How does a nanobody grip a surface that mixes lysine charges, nonpolar side chains and exposed backbone groups? That is the problem posed by this target, a plasmid stabilization system protein from Methanomicrobiales. All structures here are modelled, so every effect on binding is a prediction, not a measurement.

Target sequence: MYKLIFSEEALKYLSQIPKKNLVHVKEVISLCLGEYLKKITRRCNKKLLKGSKKRTYRLHISMTHTAFYRIDDENKRVLIDDVMGINQAHSRYGLY

Starting nanobody: EVQLVESGGGLVQPGGSLRLSCAASGRTSGIIARAWYRQAPGKGRELVAGINGATRTTYADSVKGRFTISRDNAKNTLYLQMNSLRPEDTAVYYCVAEVAVPVFGEPGGLVLEDYWGQGTLVTVSS

In silico complex, binder last:
Amino acid sequence: MYKLIFSEEALKYLSQIPKKNLVHVKEVISLCLGEYLKKITRRCNKKLLKGSKKRTYRLHISMTHTAFYRIDDENKRVLIDDVMGINQAHSRYGLY
Amino acid sequence: EVQLVESGGGLVQPGGSLRLSCAASGRTSGIIARAWYRQAPGKGRELVAGINGATRTTYADSVKGRFTISRDNAKNTLYLQMNSLRPEDTAVYYCVAEVAVPVFGEPGGLVLEDYWGQGTLVTVSS
């Protein structure tokens, strides 16, 4: 299993959402970026952002949140750069 | 690492009140959320109440209006005020903290860790 490493910005966001939402976001991240990091499943809505400067992926978490992440295979870790509401995420796709 | 110690459980009659406390010690600066869970006999653990870093609270529907979560940051202590207690509130109550922990050798990188207390028993019975 790759180690899940959060940025300060991602954790700041997570500290500000309701606990029920935090539990759900953590469950989806743990499943989809842990067990299913390199496996295809309909339970995990992941996509590589084509043309991204740092080969950035996004994970949709239900219809409410999006996580942006990178995979570091050399050090066996997932770098979770941002988490945000799904409406806000649309304006951020070009920044990766 | 974070240590959590619950207290304040006990036997109480229906309609009564109890106040649970959860003292946190250790590396508490990384706590991003705190919560109370409970586990009734023969059932799974359920979220009862939670509070985040922006003081936003969440309650299970079954306890809304009866239970109040609060915290005292100076004492690193989380509270659960439980009023109008019912027999179905009988459970072991657990305090939980979610903690951002720096990764050694990786500046700016954090992991999320969950820390659980050992629990305090609340029994509501005639």

Numbering runs sequentially along each chain, without an antibody scheme. Replacements are always in the binder, and each mutant is built on and compared with the working design, the best so far.

What follows from Ile32 to Asn in CDR1 with Asp114 to Glu in CDR3? Ile32 rests against target Ser15, and Asp114 forms a salt bridge with target Lys26. Predicted affinity falls sharply. The complex cannot be modelled with confidence, so the cause is uncertain, though losing a nonpolar contact at position 32 is plausible.

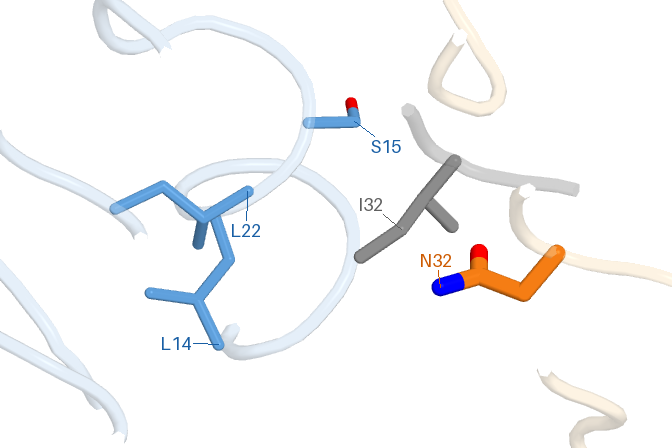
Ile32 to Asn near target Leu14, Ser15 and Leu22, with the old side chain gray, the new one orange and target residues blue. Throughout, dashed lines are the polar contacts of just the one model drawn; some don't hold up in repeat predictions, and the text doesn't count them.

What about Ala33 to Arg with Leu112 to Val? Ala33 grazes target Lys19 and Leu22, while Leu112 lies against target Phe6 and Lys26. This mutant is predicted to bind far worse, and no reliable arrangement emerges. A bulky cation near Lys19 may be unwelcome, but the two effects are not separated.

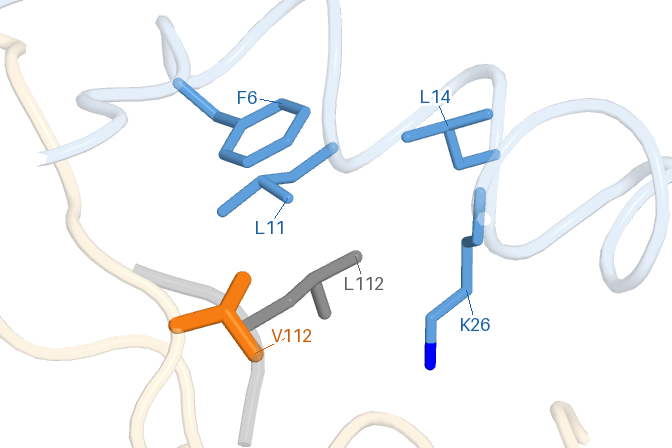
Leu112 to Val near target Phe6, Leu11, Leu14 and Lys26.

How does Glu98 to Asp fare? This CDR3 glutamate pairs with target Lys19 and Lys26 and leans on Leu22 and Lys26. Predicted affinity rises greatly, and the mutant becomes the working design. Asp98 keeps both salt bridges and the Leu22 contact, giving up only the packing against Lys26. One methylene shorter, it probably holds its charge between the lysines with less flexibility to lose.

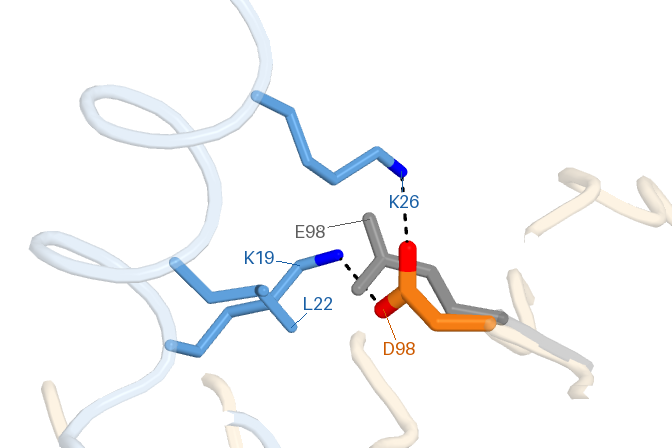
Glu98 to Asp near target Lys19, Leu22 and Lys26.

What do Gly108 to Asp and Val111 to Tyr do in CDR3? Gly108 skims target Phe6, Ser7 and Glu8, and Val111 contacts target Lys3. Predicted affinity holds about level, so neither is kept. Tyr111 adds target Ile5, and binder Asn52 gains packing against Ile17, but Asp108 remains peripheral. Extra contact need not bring extra stability.

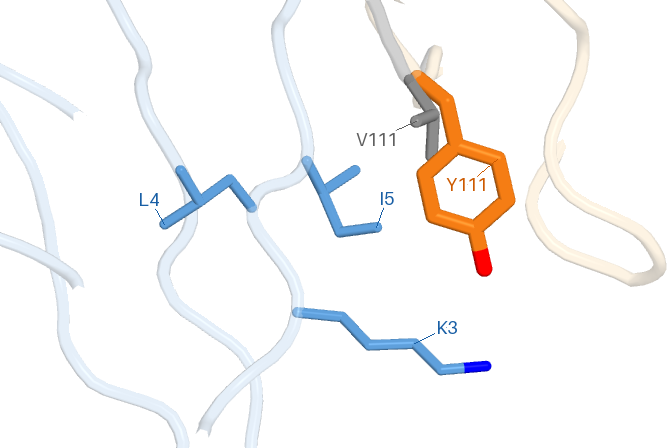
Val111 to Tyr near target Lys3, Leu4 and Ile5.

What comes of Arg34 to Ser, at a CDR1 position with no lasting target contact? The mutant is predicted to bind about as well and is set aside. Serine makes no steady contact either, which probably explains the indifference.

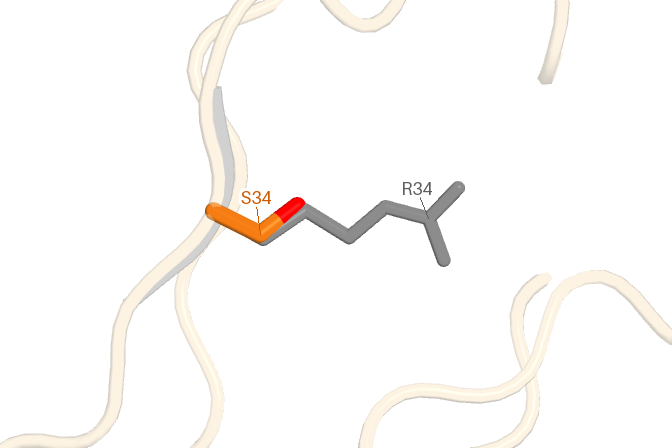
Arg34 to Ser, with no target residue close enough to draw.

What if Arg34 to Ser comes with Gly109 to Leu, where the CDR3 glycine only brushes target Ile5 and Phe6? Predicted affinity rises, and both replacements enter the working design. Leu109 now rests on Ile5, while Ser34 stays out of contact. Since serine alone changes little, the gain likely comes from leucine burying nonpolar surface on the target strand.

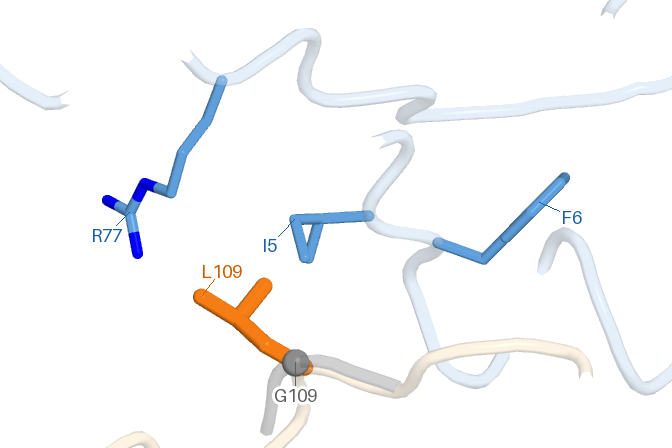
Gly109 to Leu near target Ile5, Phe6 and Arg77.

How does CDR2 respond to Asn52 to Pro with Tyr59 to Phe? Asn52 lies against target Ser15 and Gln16 and hydrogen-bonds to the backbone of Gln16 and Ile17; Tyr59 scarcely reaches target Lys20. The pair is predicted to bind much worse. Pro52 touches only Ile17, Phe59 makes no stable contact, and binder Thr58 loses its packing against Lys19. Proline cannot supply the amide's hydrogen bonds, a likely contributor.

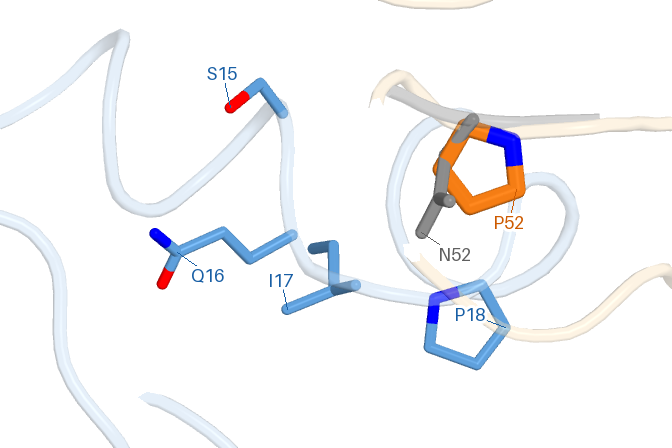
Asn52 to Pro near target Ser15 through Pro18.

What happens with Thr58 to Ala and Leu110 to Asp? In CDR2, Thr58 contacts target Lys19 and Lys20; in CDR3, Leu110 covers target Glu8 and Leu11 and bonds backbone to backbone with Phe6. Predicted affinity falls steeply. Ala58 disengages, and Asp110 keeps the backbone bond and Leu11 but loses Glu8, as neighbouring contacts shift. Repulsion from Glu8 and lost packing at position 58 could both matter.

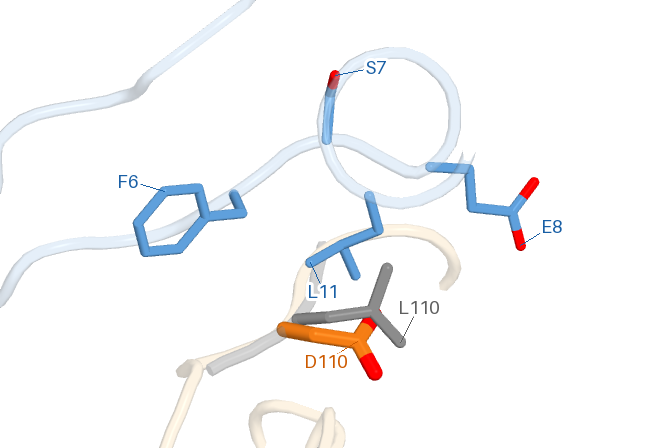
Leu110 to Asp near target Phe6, Ser7, Glu8 and Leu11.

Where do Ile51 to Met and Arg56 to Ile lead? Both CDR2 residues touch the target lightly, Ile51 at Lys19 and Arg56 at Gln16 and Pro18. Predicted binding is essentially unchanged, and the working design stands. Ile56 settles on Pro18 and binder Asn52 on Ile17, while Met51 stays marginal, suggesting that little depends on this added packing.

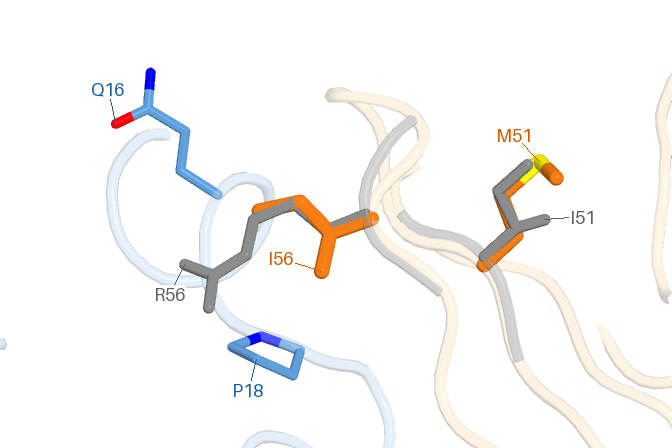
Arg56 to Ile and Ile51 to Met, with target Gln16 and Pro18.

What of Thr58 to Asp with Leu110 to Tyr? Again, Thr58 starts against target Lys19 and Lys20, and Leu110 against Glu8 and Leu11. This mutant is predicted to bind better, and both replacements carry forward. Asp58 adds target Pro18 and hydrogen-bonds to the backbone of both lysines. Tyr110 preserves leucine's contacts, including the Phe6 backbone bond, and binder Val111 picks up Lys3. A carboxylate suits the free backbone NH groups at a helix's start, a possible explanation, although neither replacement is tested alone.

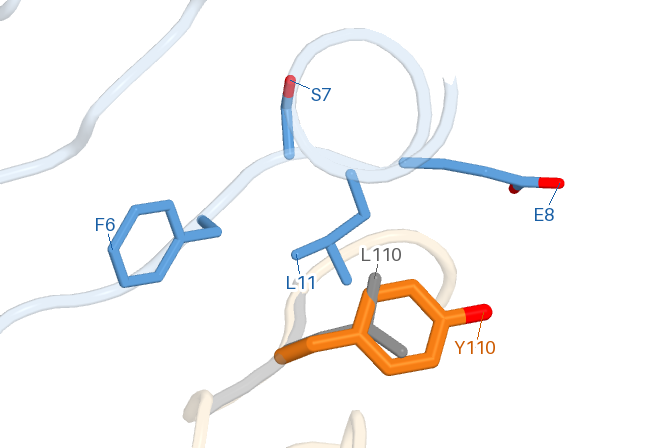
Leu110 to Tyr near target Phe6, Ser7, Glu8 and Leu11.

How do Ala54 to Gly and Val111 to Leu compare? Ala54 in CDR2 grazes target Ser15 and Gln16, and Val111 meets target Lys3. Predicted affinity hardly moves, and neither is adopted. Leu111 shifts to Ile5, Gly54 only skims Ser15, and binder Asn52 loses its packing and its Ile17 bond. The contacts do not explain why those losses cost so little.

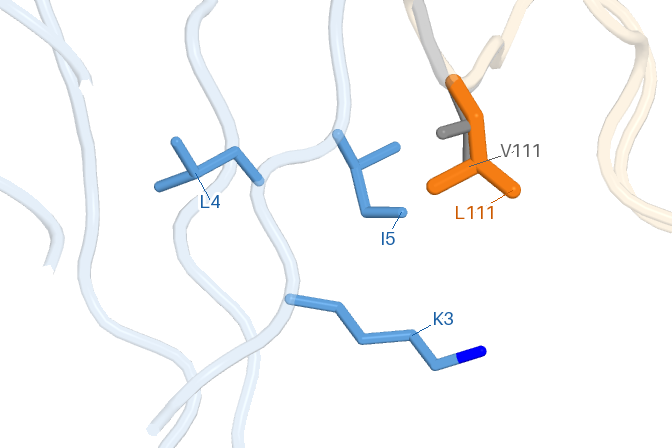
Val111 to Leu near target Lys3, Leu4 and Ile5.

What does Val111 to Tyr do alone, starting from valine's contact with target Lys3? Predicted binding stays much the same, so valine remains. Tyrosine spans Lys3 and Ile5, perhaps adding little because binder Val103 and Leu109 already cover Ile5.

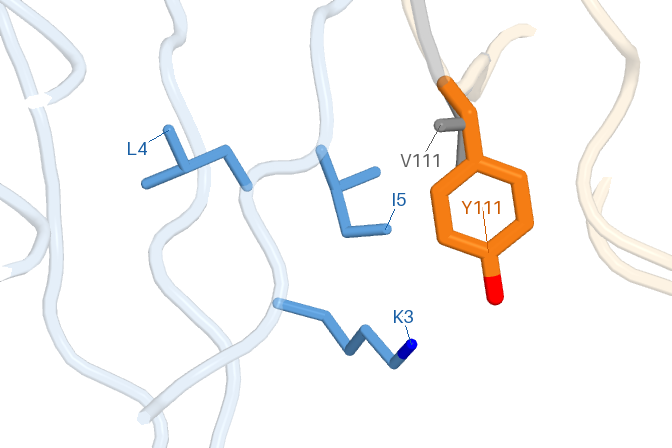
Val111 to Tyr beside target Lys3, Leu4 and Ile5.

And Ala100 to Arg, where the CDR3 alanine just reaches target Leu11? There is no appreciable change in predicted affinity, and alanine stays. Arginine lies against Leu11, but the cost of ordering a long side chain may cancel the benefit.

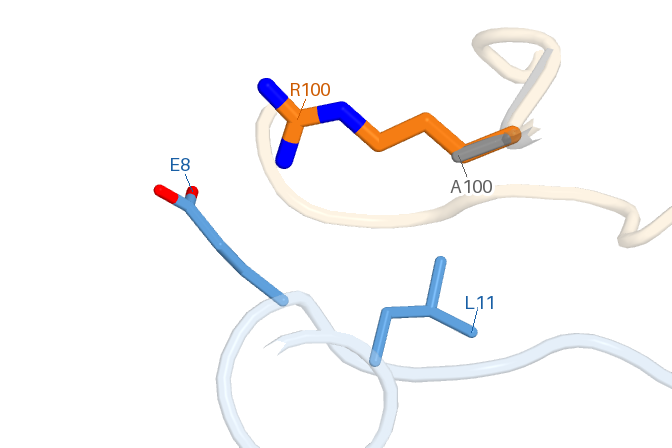
Ala100 to Arg near target Glu8 and Leu11.

What results from Asn52 to Leu? The asparagine touches target Ser15 and Gln16 and bonds to the Gln16 and Ile17 backbone. Predicted affinity falls a long way. Leucine contacts Ser15, Pro18 and Lys19 without those bonds, and binder Gly53 loses its backbone bond to Ser15, although Arg56 gains one to Gln16. With size roughly conserved, the polar amide appears to be what matters.

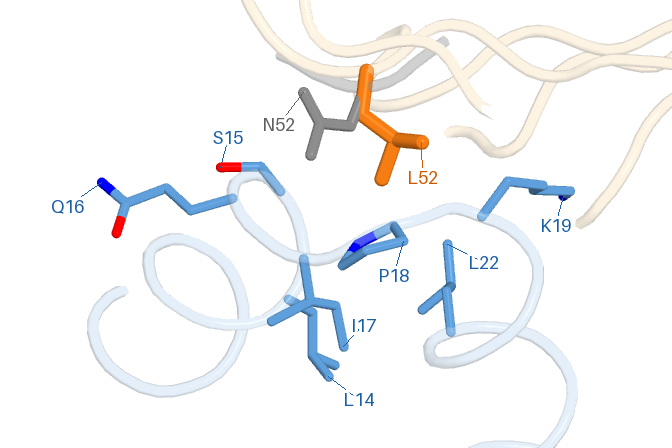
Asn52 to Leu near target Leu14 through Lys19 and Leu22.

How about Ala33 to Val with Asp114 to Glu? Ala33 brushes target Lys19 and Leu22, and Asp114 now hardly reaches target Lys26. The mutant is predicted to bind similarly and is not retained. Val33 sits more firmly on both neighbours and Glu114 forms a salt bridge with Lys26, amid other gains and a loss nearby. Tolerance of Glu114 here points tentatively to Asn32 as the first mutant's problem.

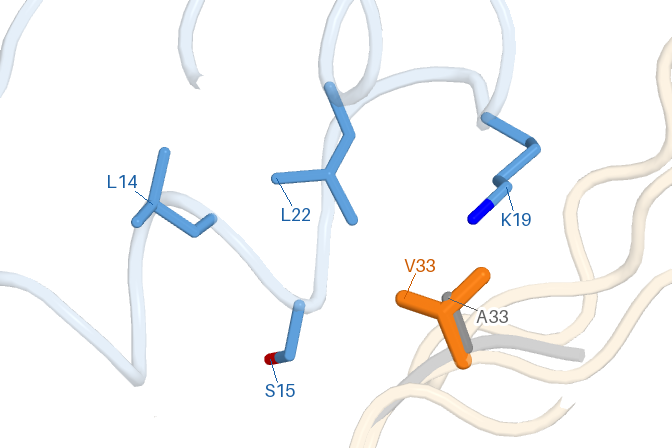
Ala33 to Val near target Leu14, Ser15, Lys19 and Leu22.

What is the effect of Val111 to Ile, enlarging the side chain that meets target Lys3? Predicted affinity is about equal, and valine stays. Isoleucine merely skims target Leu4 and Ile5, so the Lys3 contact seems dispensable.

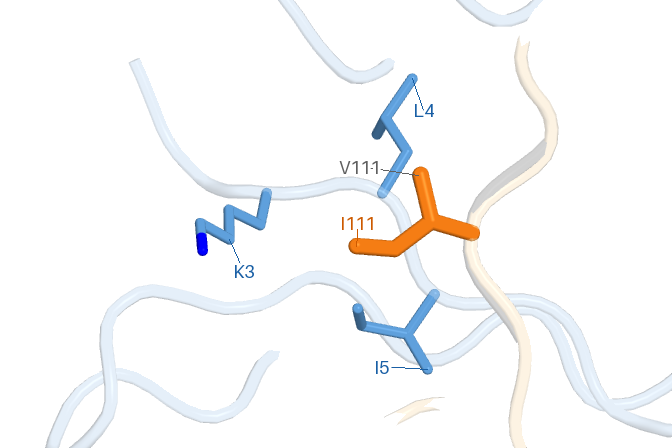
Val111 to Ile near target Lys3, Leu4 and Ile5.

What follows from Asn52 to Tyr with Asp58 to Trp? Both original residues hydrogen-bond to target backbone, Asn52 at Gln16 and Ile17, Asp58 at Lys19 and Lys20. This pair is predicted to bind worse. Tyr52 lies along Gln16, Ile17 and Pro18, while Trp58 only grazes Lys20. Aromatic bulk apparently cannot make up for the missing hydrogen bonds.

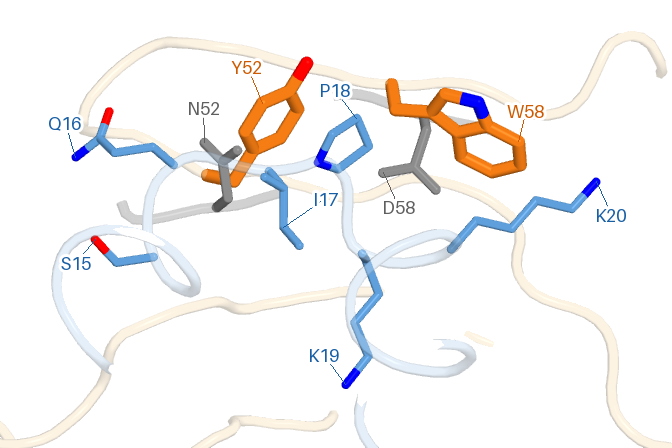
Asn52 to Tyr and Asp58 to Trp near target Ser15 through Lys20.

How do Arg56 to Gln and Leu112 to Val fare? Arg56 rests on target Pro18, and Leu112 on target Phe6 and Lys26. Predicted affinity holds steady, leaving the working design unchanged. Gln56 makes only glancing contacts, Val112 keeps Phe6, and binder Ala100 gains Leu11. This suggests that Arg33 caused the earlier loss alongside Val112, though the backgrounds differ.

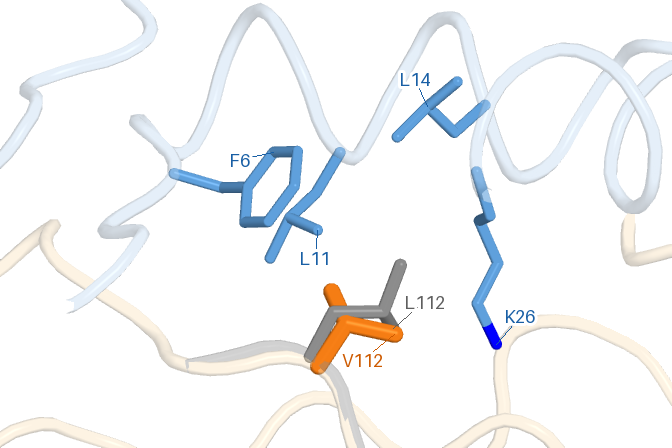
Leu112 to Val beside target Phe6, Leu11, Leu14 and Lys26.

What about Thr55 to Gly with Val111 to Leu? Thr55 in CDR2 has no persistent partner, and Val111 touches target Lys3. The mutant is predicted to bind about as well and is not kept. Gly55 remains unengaged, and Leu111 trades Lys3 for Ile5, seemingly an even exchange.

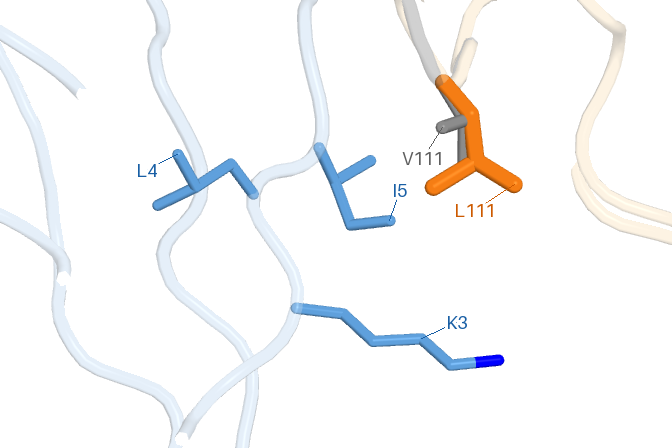
Val111 to Leu beside target Lys3, Leu4 and Ile5.

The best design overall carries Arg34 to Ser, Thr58 to Asp, Glu98 to Asp, Gly109 to Leu and Leu110 to Tyr. Its interface is confidently modelled, and it is predicted to bind far better than the start.

Final sequence: EVQLVESGGGLVQPGGSLRLSCAASGRTSGIIASAWYRQAPGKGRELVAGINGATRTDYADSVKGRFTISRDNAKNTLYLQMNSLRPEDTAVYYCVADVAVPVFGEPGLYVLEDYWGQGTLVTVSS

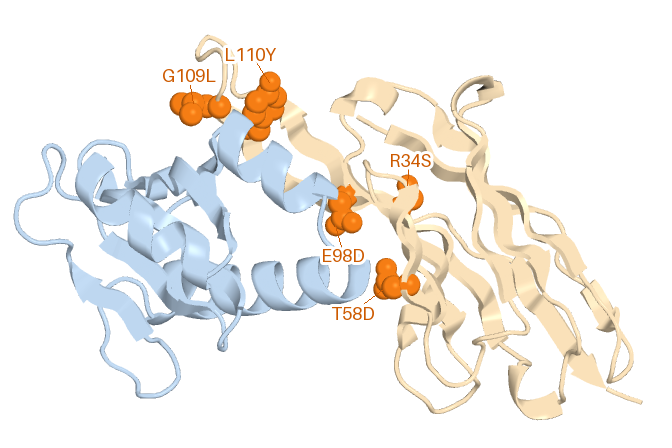
The final complex, with the target pale blue, the binder pale orange and side chains that differ from the start as orange spheres.

For this target, the predictions favor compact polar binder residues around the helices: Asp98 between target Lys19 and Lys26, Asn52 bonded to the Gln16 and Ile17 backbone, and probably Asp58 at the Lys19 and Lys20 backbone. Nonpolar Ile32 also seems worth keeping. Along the target strand, they favor CDR3 backbone bonds to Phe6 and Glu8, with Leu109 on target Ile5 and a large uncharged residue such as Tyr110 over Glu8 and Leu11. Binder positions 34, 56 and 111 tolerate the replacements tried. The predictions argue against losing the amide at binder position 52 and, less certainly, against arginine at 33, aspartate at 110, or alanine or tryptophan at 58.